# Design review: a minibinder for the Lonsdalea chaperone ShcF

## The starting design and how it sits

The target is ShcF, a type III chaperone protein from Lonsdalea, and the binder is a 92-residue miniprotein.

Target sequence: MLNEKFHAISRAIIQRYQPGELPPPRPEEDLYRLVFDHDLHIHLIGSQPGYLNIVATFVAPHAWRTPEGFQALLAENVFSLRHPAITLGYDSPSKKMVLYARQPLEELSAELAVKTFHEFLTRADAYCCGTSLPTVDQSDESPSHRHAGLQRVSKKA

Starting design: GRHVLENGRAAVVAVVLSSGEWVAHAFDRIEGKPYRIPIDSPDEAFENIDELLAASEPISYEEFIEAMEADGVEDEDKKMLLASYLVKRNQQ

The two are predicted to dock like this:
């Protein structure tokens, strides 16, 4: 079972945003939560053996609730060479948008996982804010988005 | 307070209603089924979660969402339960 790998990778991701010592992992737990600006919650979920699932849910900003906005969002989901794919969907019963990535744990390095999470966070923050059209940042990070949109894990009371 | 269980079997949030009764909002992560279950106490329910789920009838996902709203489940906990459901749905 790869549960130990899930914890190691997830904790490496969390350490990028919350420096300092984390409490020991609880092997029976397979979910972590990070909370960022604008009440953006991103969950790291290990319930599927061999995978890290990254999930964010949020209400679609008003700017995206037009035919043109929805068309732009669908265009974001046309095939991507990115691995793992970061997929955007809509969950009708909860009326929330869902950003999702599934990453195999086997041979996954902490460096790659952190890079993937950063790109995920950048996209989730852009959708959640609704201040501009989503952009894909293939550099290490965008200084303005990184500084404006990031908070320490567990900052939300 | 808040009483939460998260493991490979289930994601569960227990809340106390204004009536004083406890209710567990649960997602069975193996079978992919949500539940709303009256319980006597969170600790007892969490310790016996496998048996509790086996003895209970699942509800639809739509009913699960409505029940969490009606019972006042905090948004933070709803997001956790939703994430668990979506991971399971995406496996199918």
């Amino acid at each position: 079972m790869l549960n130990e790998k899930f914890h190691a990778i997830s904790r490496a991701i969390i350490q990028r945003y919350q420096p300092g010592e984390l409490p020991p992992p609880r092997p029976e737990e397979d979910l972590y939560r990070l909370v960022f600006d604008h009440d953006l919650h991103i969950h790291l979920i290990g319930s599927q053996p061999g995978y890290l699932n990254i999930v964010a849910t949020f209400v679609a900003p008003h700017a995206w609730r037009t035919p043109e906005g929805f068309q732009a969002l669908l265009a974001e989901n046309v095939f991507s060479l990115r691995h793992p794919a970061i997929t955007l969907g809509y969950d009708s019963p909860s009326k929330k948008m869902v950003l999702y990535a599934r990453q195999p744990l086997e041979e996954l390095s902490a460096e790659l996982a952190v890079k993937t999470f950063h790109e995920f966070l950048t996209r989730a923050d852009a959708y959640c804010c609704g201040t501009s059209l989503p952009t894909v940042d293939q550099s290490d990070e965008s200084p303005s988005h990184r500084h404006a949109g990031l908070q320490r894990v567990s900052k939300k009371a | 307070g808040r009483h939460v269980l998260e493991n490979g079997r289930a994601a569960v949030v227990a809340v106390v209603l204004s009536s004083g009764e406890w209710v567990a909002h649960a997602f069975d992560r193996i079978e992919g089924k949500p539940y709303r279950i009256p319980i006597d106490s969170p600790d007892e329910a969490f310790e016996n979660i496998d048996e509790l789920l086996a003895a209970s009838e699942p509800i639809s996902y739509e009913e699960f969402i409505e029940a969490m709203e009606a019972d006042g489940v905090e948004d933070e906990d709803k997001k956790m339960l939703l994430a668990s459901y979506l991971v399971k749905r995406n496996q199918q």

The binder lays helix 3 across the target's strands. Along it, Leu82, Ala83, Leu86 and Val87 meet a surface formed by target His43, Ile45, Asn53, Val55, Thr57 and Val98. Binder Glu76, Lys79 and Arg89 add salt bridges to target Arg33, Asp39 and Asp91, respectively. Helix 2 of the binder rests around target Pro93, while strand 1 and the loop residue Arg29 reach the region of target Asp30 and Leu31.

All structures and binding effects described here come from computation, and none has been measured. Each step mutates the working design, meaning the best binder so far, and is judged against it.

## Helix 3 and a loop outside the interface

Step 1 changes Val87 to Glu and Asn90 to Glu near the end of helix 3, and predicted binding is reduced. Val87 lies against target Ile45 and Asn53, while Asn90 hydrogen-bonds to target Tyr100 and, through its backbone, Arg102. The variant cannot be placed reliably. A charge beside isoleucine may be costly, but the two effects cannot be separated. Neither mutation is kept.

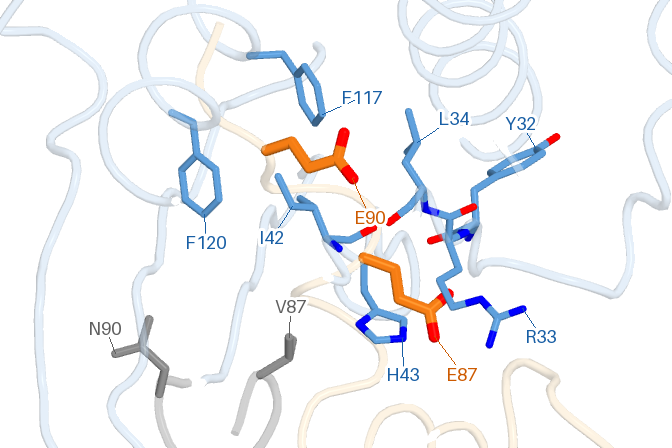
Val87 to Glu and Asn90 to Glu overlaid on the earlier pose, with old side chains gray, new ones orange and target residues, including Arg33, Ile42 and His43, blue. Dashes in these pictures mark polar contacts in a single prediction; only those that persist from model to model count as bonds in the text.

Step 2, Ile39 to Phe in a binder loop, is computed to be unfavorable. Ile39 has no lasting contact with the target, and the variant's placement is uncertain, so contacts do not explain the result. The larger ring might disturb the binder's own packing. Isoleucine stays.

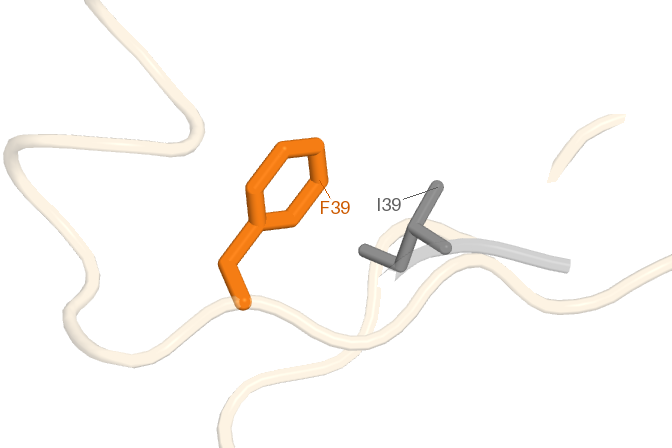
Ile39 to Phe overlaid on the earlier pose, with no target residue near enough to draw.

Step 3 takes Met80 to Trp on helix 3, and predicted affinity is lower. Methionine only grazes target Leu31 and His43, and no dependable binding arrangement emerges with tryptophan. The space may admit a flexible chain more easily than a rigid double ring, so Met80 remains.

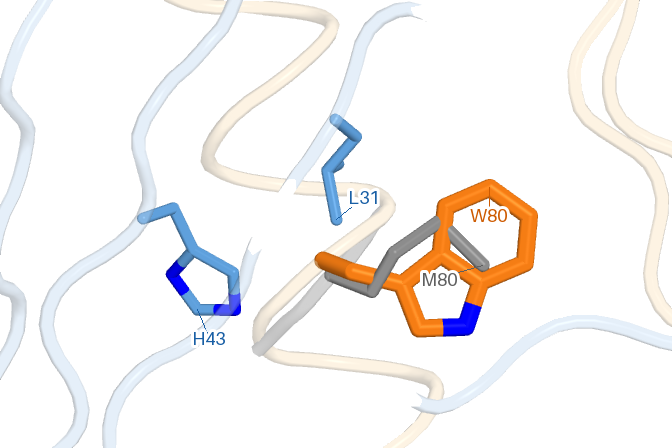
Met80 to Trp beside target Leu31 and His43.

With Val87 to Ala in step 4, the design is less likely to bind, by the model. Its position on the target is unresolved, but alanine presumably cannot cover target Ile45 and Asn53 as valine does. A need for some nonpolar bulk here would also fit the earlier glutamate variant. Valine is retained.

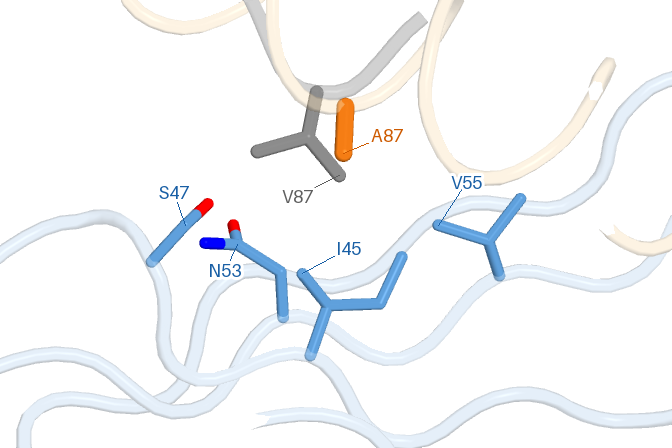
Val87 to Ala with target Ile45, Ser47, Asn53 and Val55.

Step 5 combines Ala83 to Trp with Gln91 to His, and predicted binding is reduced. Ala83 fits against target His43 and Val55, and Gln91, just past helix 3, touches target Gln48. The model finds no convincing fit for the variant. Crowding by tryptophan is plausible, though histidine may contribute, and both mutations are dropped.

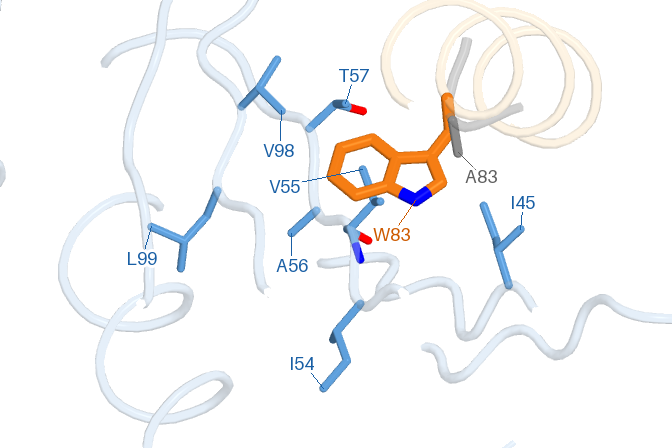
Ala83 to Trp overlaid on the earlier pose, near target Ile45, Val55, Thr57 and Val98.

Step 6 changes Leu82 to Ile on helix 3, and predicted affinity is higher. The side chain's contact shifts from target Thr57 to Lys96, whose long hydrocarbon stem may suit isoleucine's shape. Elsewhere, binder Arg89 loses its salt bridge to target Asp91, binder Glu76 stops packing against target Arg33, and binder Glu6 approaches the like-charged target Glu29. Despite these apparent costs, Ile82 enters the working design.

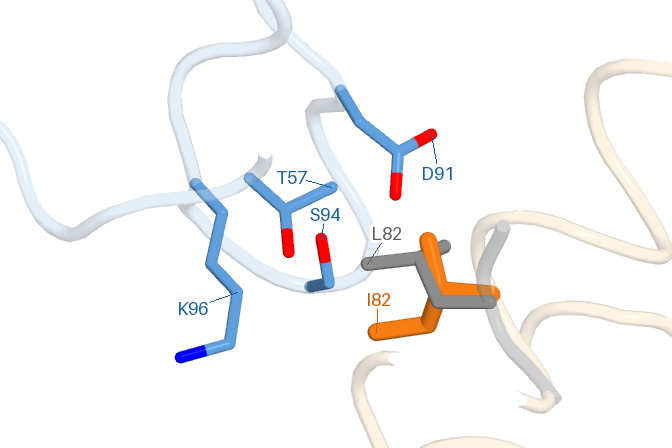
Leu82 to Ile among target Thr57, Asp91, Ser94 and Lys96.

## Strand 1 and the helices near target Asp91

Step 7, Asn7 to Asp on strand 1, leaves predicted binding essentially unchanged. Asparagine brushes target Glu28 and Asp30, whereas aspartate settles against Glu28. Binder Glu6 is no longer close to target Glu29, but binder Lys79 loses its hydrogen bond to the backbone of target Asp39. These shifts may offset each other, and Asn7 stays.

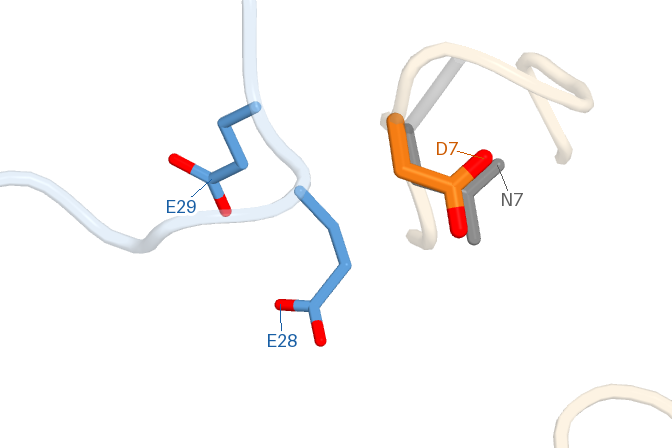
Asn7 to Asp next to target Glu28 and Glu29.

Step 8 takes Tyr61 to Glu on helix 2, and predicted affinity is much lower. Tyrosine hydrogen-bonds to target Asp91 and rests against both it and Pro93. Although the variant has no trustworthy placement, glutamate would remove the ring and set an acid near an acid, a likely double penalty. Tyr61 is kept.

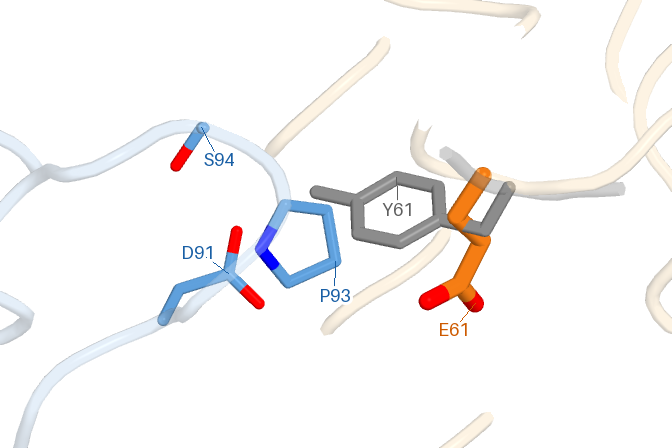
Tyr61 to Glu with target Asp91, Pro93 and Ser94.

Leu5 to Asp and Ile82 to Asn, together in step 9, are computed to be strongly unfavorable. Leu5 on strand 1 makes no consistent target contact, while Ile82 leans on target Lys96. The variant's contacts cannot be determined. Making both residues polar could weaken the binder's fold, its interface or both. The working design stands.

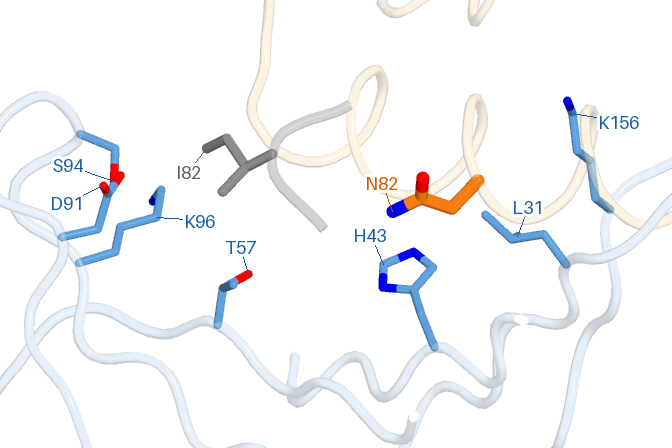
Ile82 to Asn overlaid on the earlier pose, with target residues including Thr57, Asp91 and Lys96.

In step 10, Glu6 to Val on strand 1, predicted binding is greatly improved. Glutamate packs against target Leu31 but holds its negative charge near target Glu29 and Asp30. Valine makes only light contact with target Glu29 and Leu31, so relief of repulsion is a likelier explanation than tighter packing there. Val6 is carried forward with Ile82.

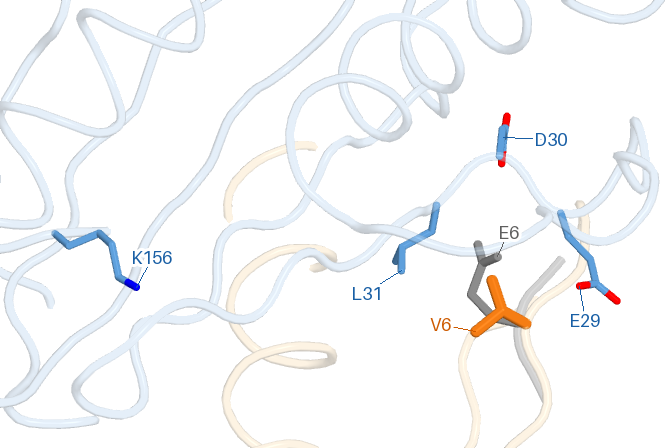
Glu6 to Val near target Glu29, Asp30, Leu31 and Lys156.

Step 11 pairs Gly8 to Tyr with Tyr61 to Phe, and by the model the design is far less likely to bind. Gly8, in a loop, shares a backbone-to-backbone hydrogen bond with target Glu28, which a large side chain might disrupt. Phenylalanine keeps the ring at position 61 but lacks the hydroxyl that bonds to target Asp91. With no reliable complex to inspect, either could be responsible, and neither is adopted.

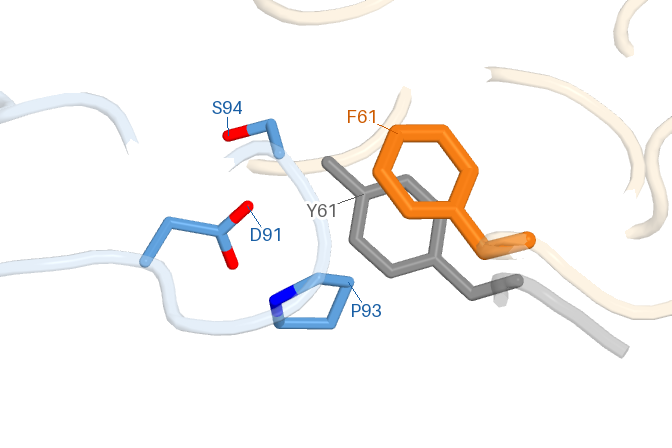
Tyr61 to Phe beside target Asp91, Pro93 and Ser94.

## The polar contacts of helix 3 and the loops

Step 12 changes Lys79 to Ile and Gln91 to Asn, and predicted affinity is about the same. Position 79 gives up its salt bridge to target Asp39 and packs against target His41 and His43 instead of His41 and Thr57. Asn91 keeps the contact with target Gln48 and adds hydrogen bonds to it and Arg102, while binder Asn90 engages target Tyr100. Binder Asp75 escapes the like charge of target Asp39 but loses a salt bridge to target Lys96. Gains and losses may cancel, and the pair is set aside.

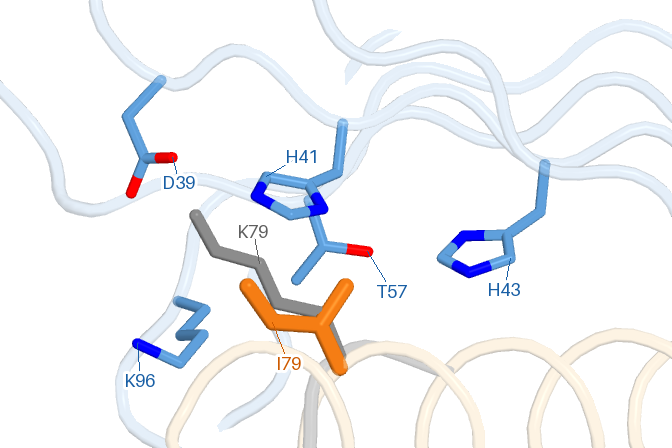
Lys79 to Ile among target Asp39, His41, His43, Thr57 and Lys96.

Step 13 joins Arg29 to Lys with Lys79 to Ser and is computed to be favorable. Lys29 preserves the loop's salt bridge to target Asp30. Ser79 trades lysine's packing and its bridge to target Asp39 for a hydrogen bond to target Thr57. Binder Asp75 again clears target Asp39, this time keeping its bridge to target Lys96. A short polar residue may suit position 79, but neither mutation is tested alone. Both join the working design.

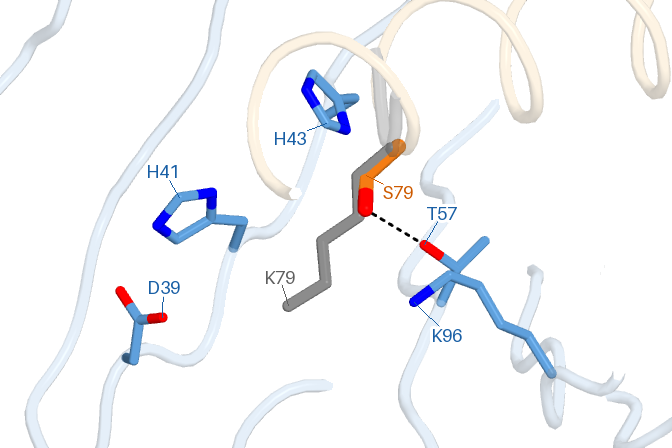
Lys79 to Ser among target Asp39, His41, His43, Thr57 and Lys96.

With Asp75 to Gln in step 14, predicted binding is reduced. The salt bridge from this helix 3 position to target Lys96 dwindles to a glancing contact, and binder Glu76 also loses its bridge to target Arg33. The negative charge appears to help seat this end of the helix, and Asp75 remains.

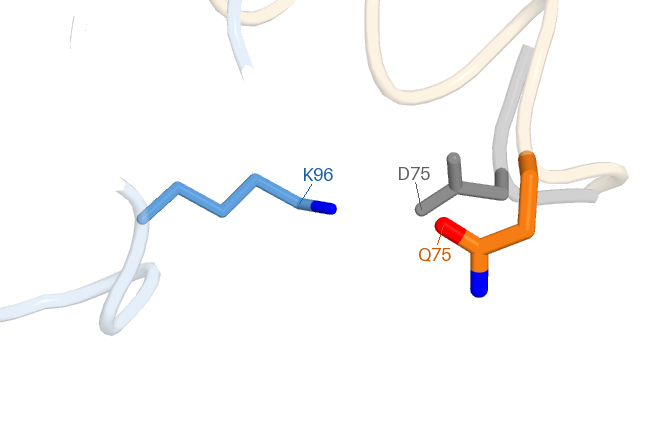
Asp75 to Gln facing target Lys96.

Step 15 changes Lys29 to Thr and Glu76 to Trp, and predicted affinity is far lower. Lys29 pairs with target Asp30. Glu76 holds target Arg33 through a salt bridge and a backbone hydrogen bond, and lies against both it and His41. The model cannot settle the variant on the target. Losing two charge pairs is a plausible cause, as is tryptophan's bulk, and both mutations are discarded.

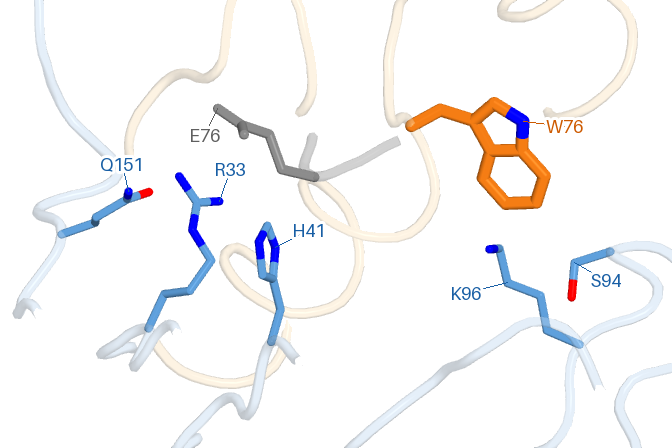
Glu76 to Trp overlaid on the earlier pose, with target residues including Arg33, His41 and Lys96.

Step 16, Asp77 to Ala on helix 3, is computed to be unfavorable. Aspartate only skims target Arg33, and alanine has no persistent partner. Yet hydrogen bonds disappear elsewhere, from binder Gly8, Glu76 and Ser79 to target Glu28, Arg33 and Thr57, respectively. Asp77 may help position the binder indirectly, and it is retained.

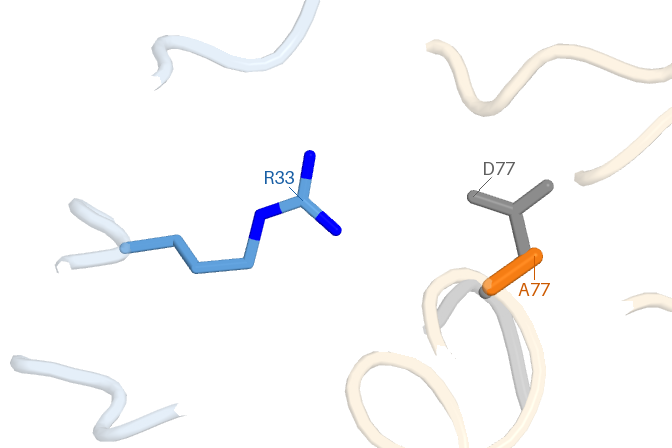
Asp77 to Ala near target Arg33.

## The nonpolar contacts of helices 3 and 2

Step 17 takes Leu86 to Glu, making the design less likely to bind, by the model. Leucine's contact with target Val98 is lost, and the new carboxylate sits near target Asp91. Exchanging nonpolar packing for charge repulsion probably explains the decline. Leu86 stays on helix 3.

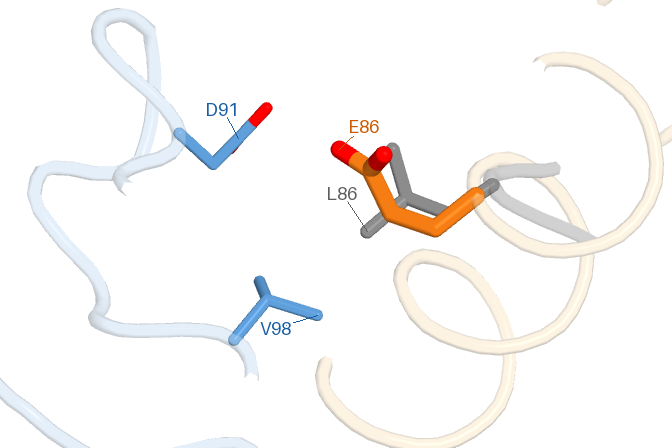
Leu86 to Glu with target Asp91 and Val98.

In step 18, Ile65 to Leu on helix 2, predicted binding is reduced. Both side chains rest on target Pro93 and Ser94, so the local contacts offer no explanation. Binder Gly8 does lose its backbone hydrogen bond to target Glu28, perhaps because the different branching shifts how the binder sits. Ile65 is kept.

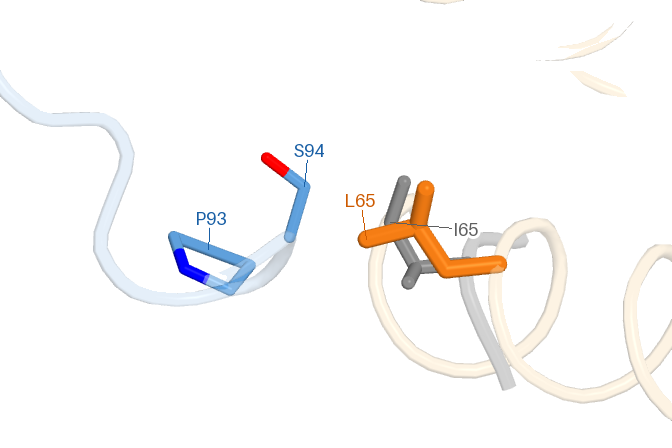
Ile65 to Leu against target Pro93 and Ser94.

## The whole interface

The best design of the series is the one from step 13, carrying Glu6 to Val, Arg29 to Lys, Lys79 to Ser and Leu82 to Ile. Its predicted binding is greatly improved over the start, and its interface is modelled with confidence. In this complex, binder Val4 and Val6 lie against target Val153, with a backbone hydrogen bond from Val6 to target Ser154. Binder Met80 nestles against target Leu31 and His43.

Final design: GRHVLVNGRAAVVAVVLSSGEWVAHAFDKIEGKPYRIPIDSPDEAFENIDELLAASEPISYEEFIEAMEADGVEDEDKSMLIASYLVKRNQQ

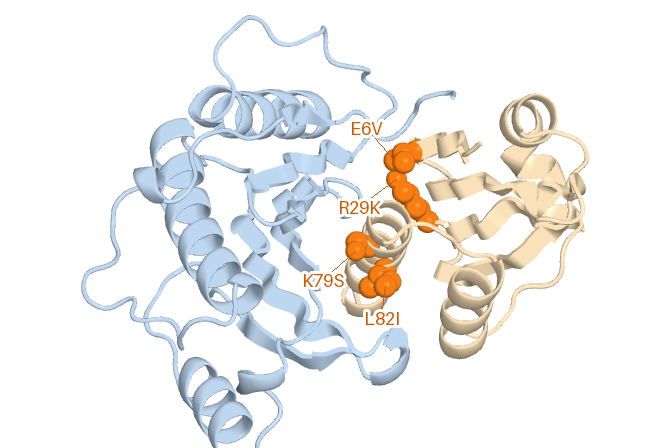
The whole final complex, with the target pale blue, the binder pale orange and side chains that differ from the start as orange spheres.

## What ShcF asks of a binder

The predictions favor a helix with small to medium nonpolar side chains facing the target's strands. Binder Met80 covers target Leu31 and His43, and binder Ile82, Ala83, Leu86 and Val87 meet target Lys96, Val55, Val98 and Ile45, respectively. Beside them, binder Tyr61 offers a ring to target Pro93 and a hydrogen bond to target Asp91. Shape counts too, since isoleucine is preferred to leucine at both binder positions 65 and 82.

Around this center, the predictions favor complementary charges: acids at binder positions 75 and 76 for target Lys96 and Arg33, and a base at 29 for target Asp30. Binder Asp77 is worth keeping despite its faint contact. At position 6, beside the target's acidic loop, neutral valine fares far better than glutamate. Serine at 79 and glycine at 8 fit the best model, though each is tested only in paired mutations.

The predictions argue against glutamate at binder positions 6, 61 and 86, against shrinking Val87, and against tryptophan at 80 or phenylalanine at 39. On the weaker evidence of paired mutations, they also discourage tryptophan at 76 or 83 and polar replacements for binder Leu5, Ile82 or Val87.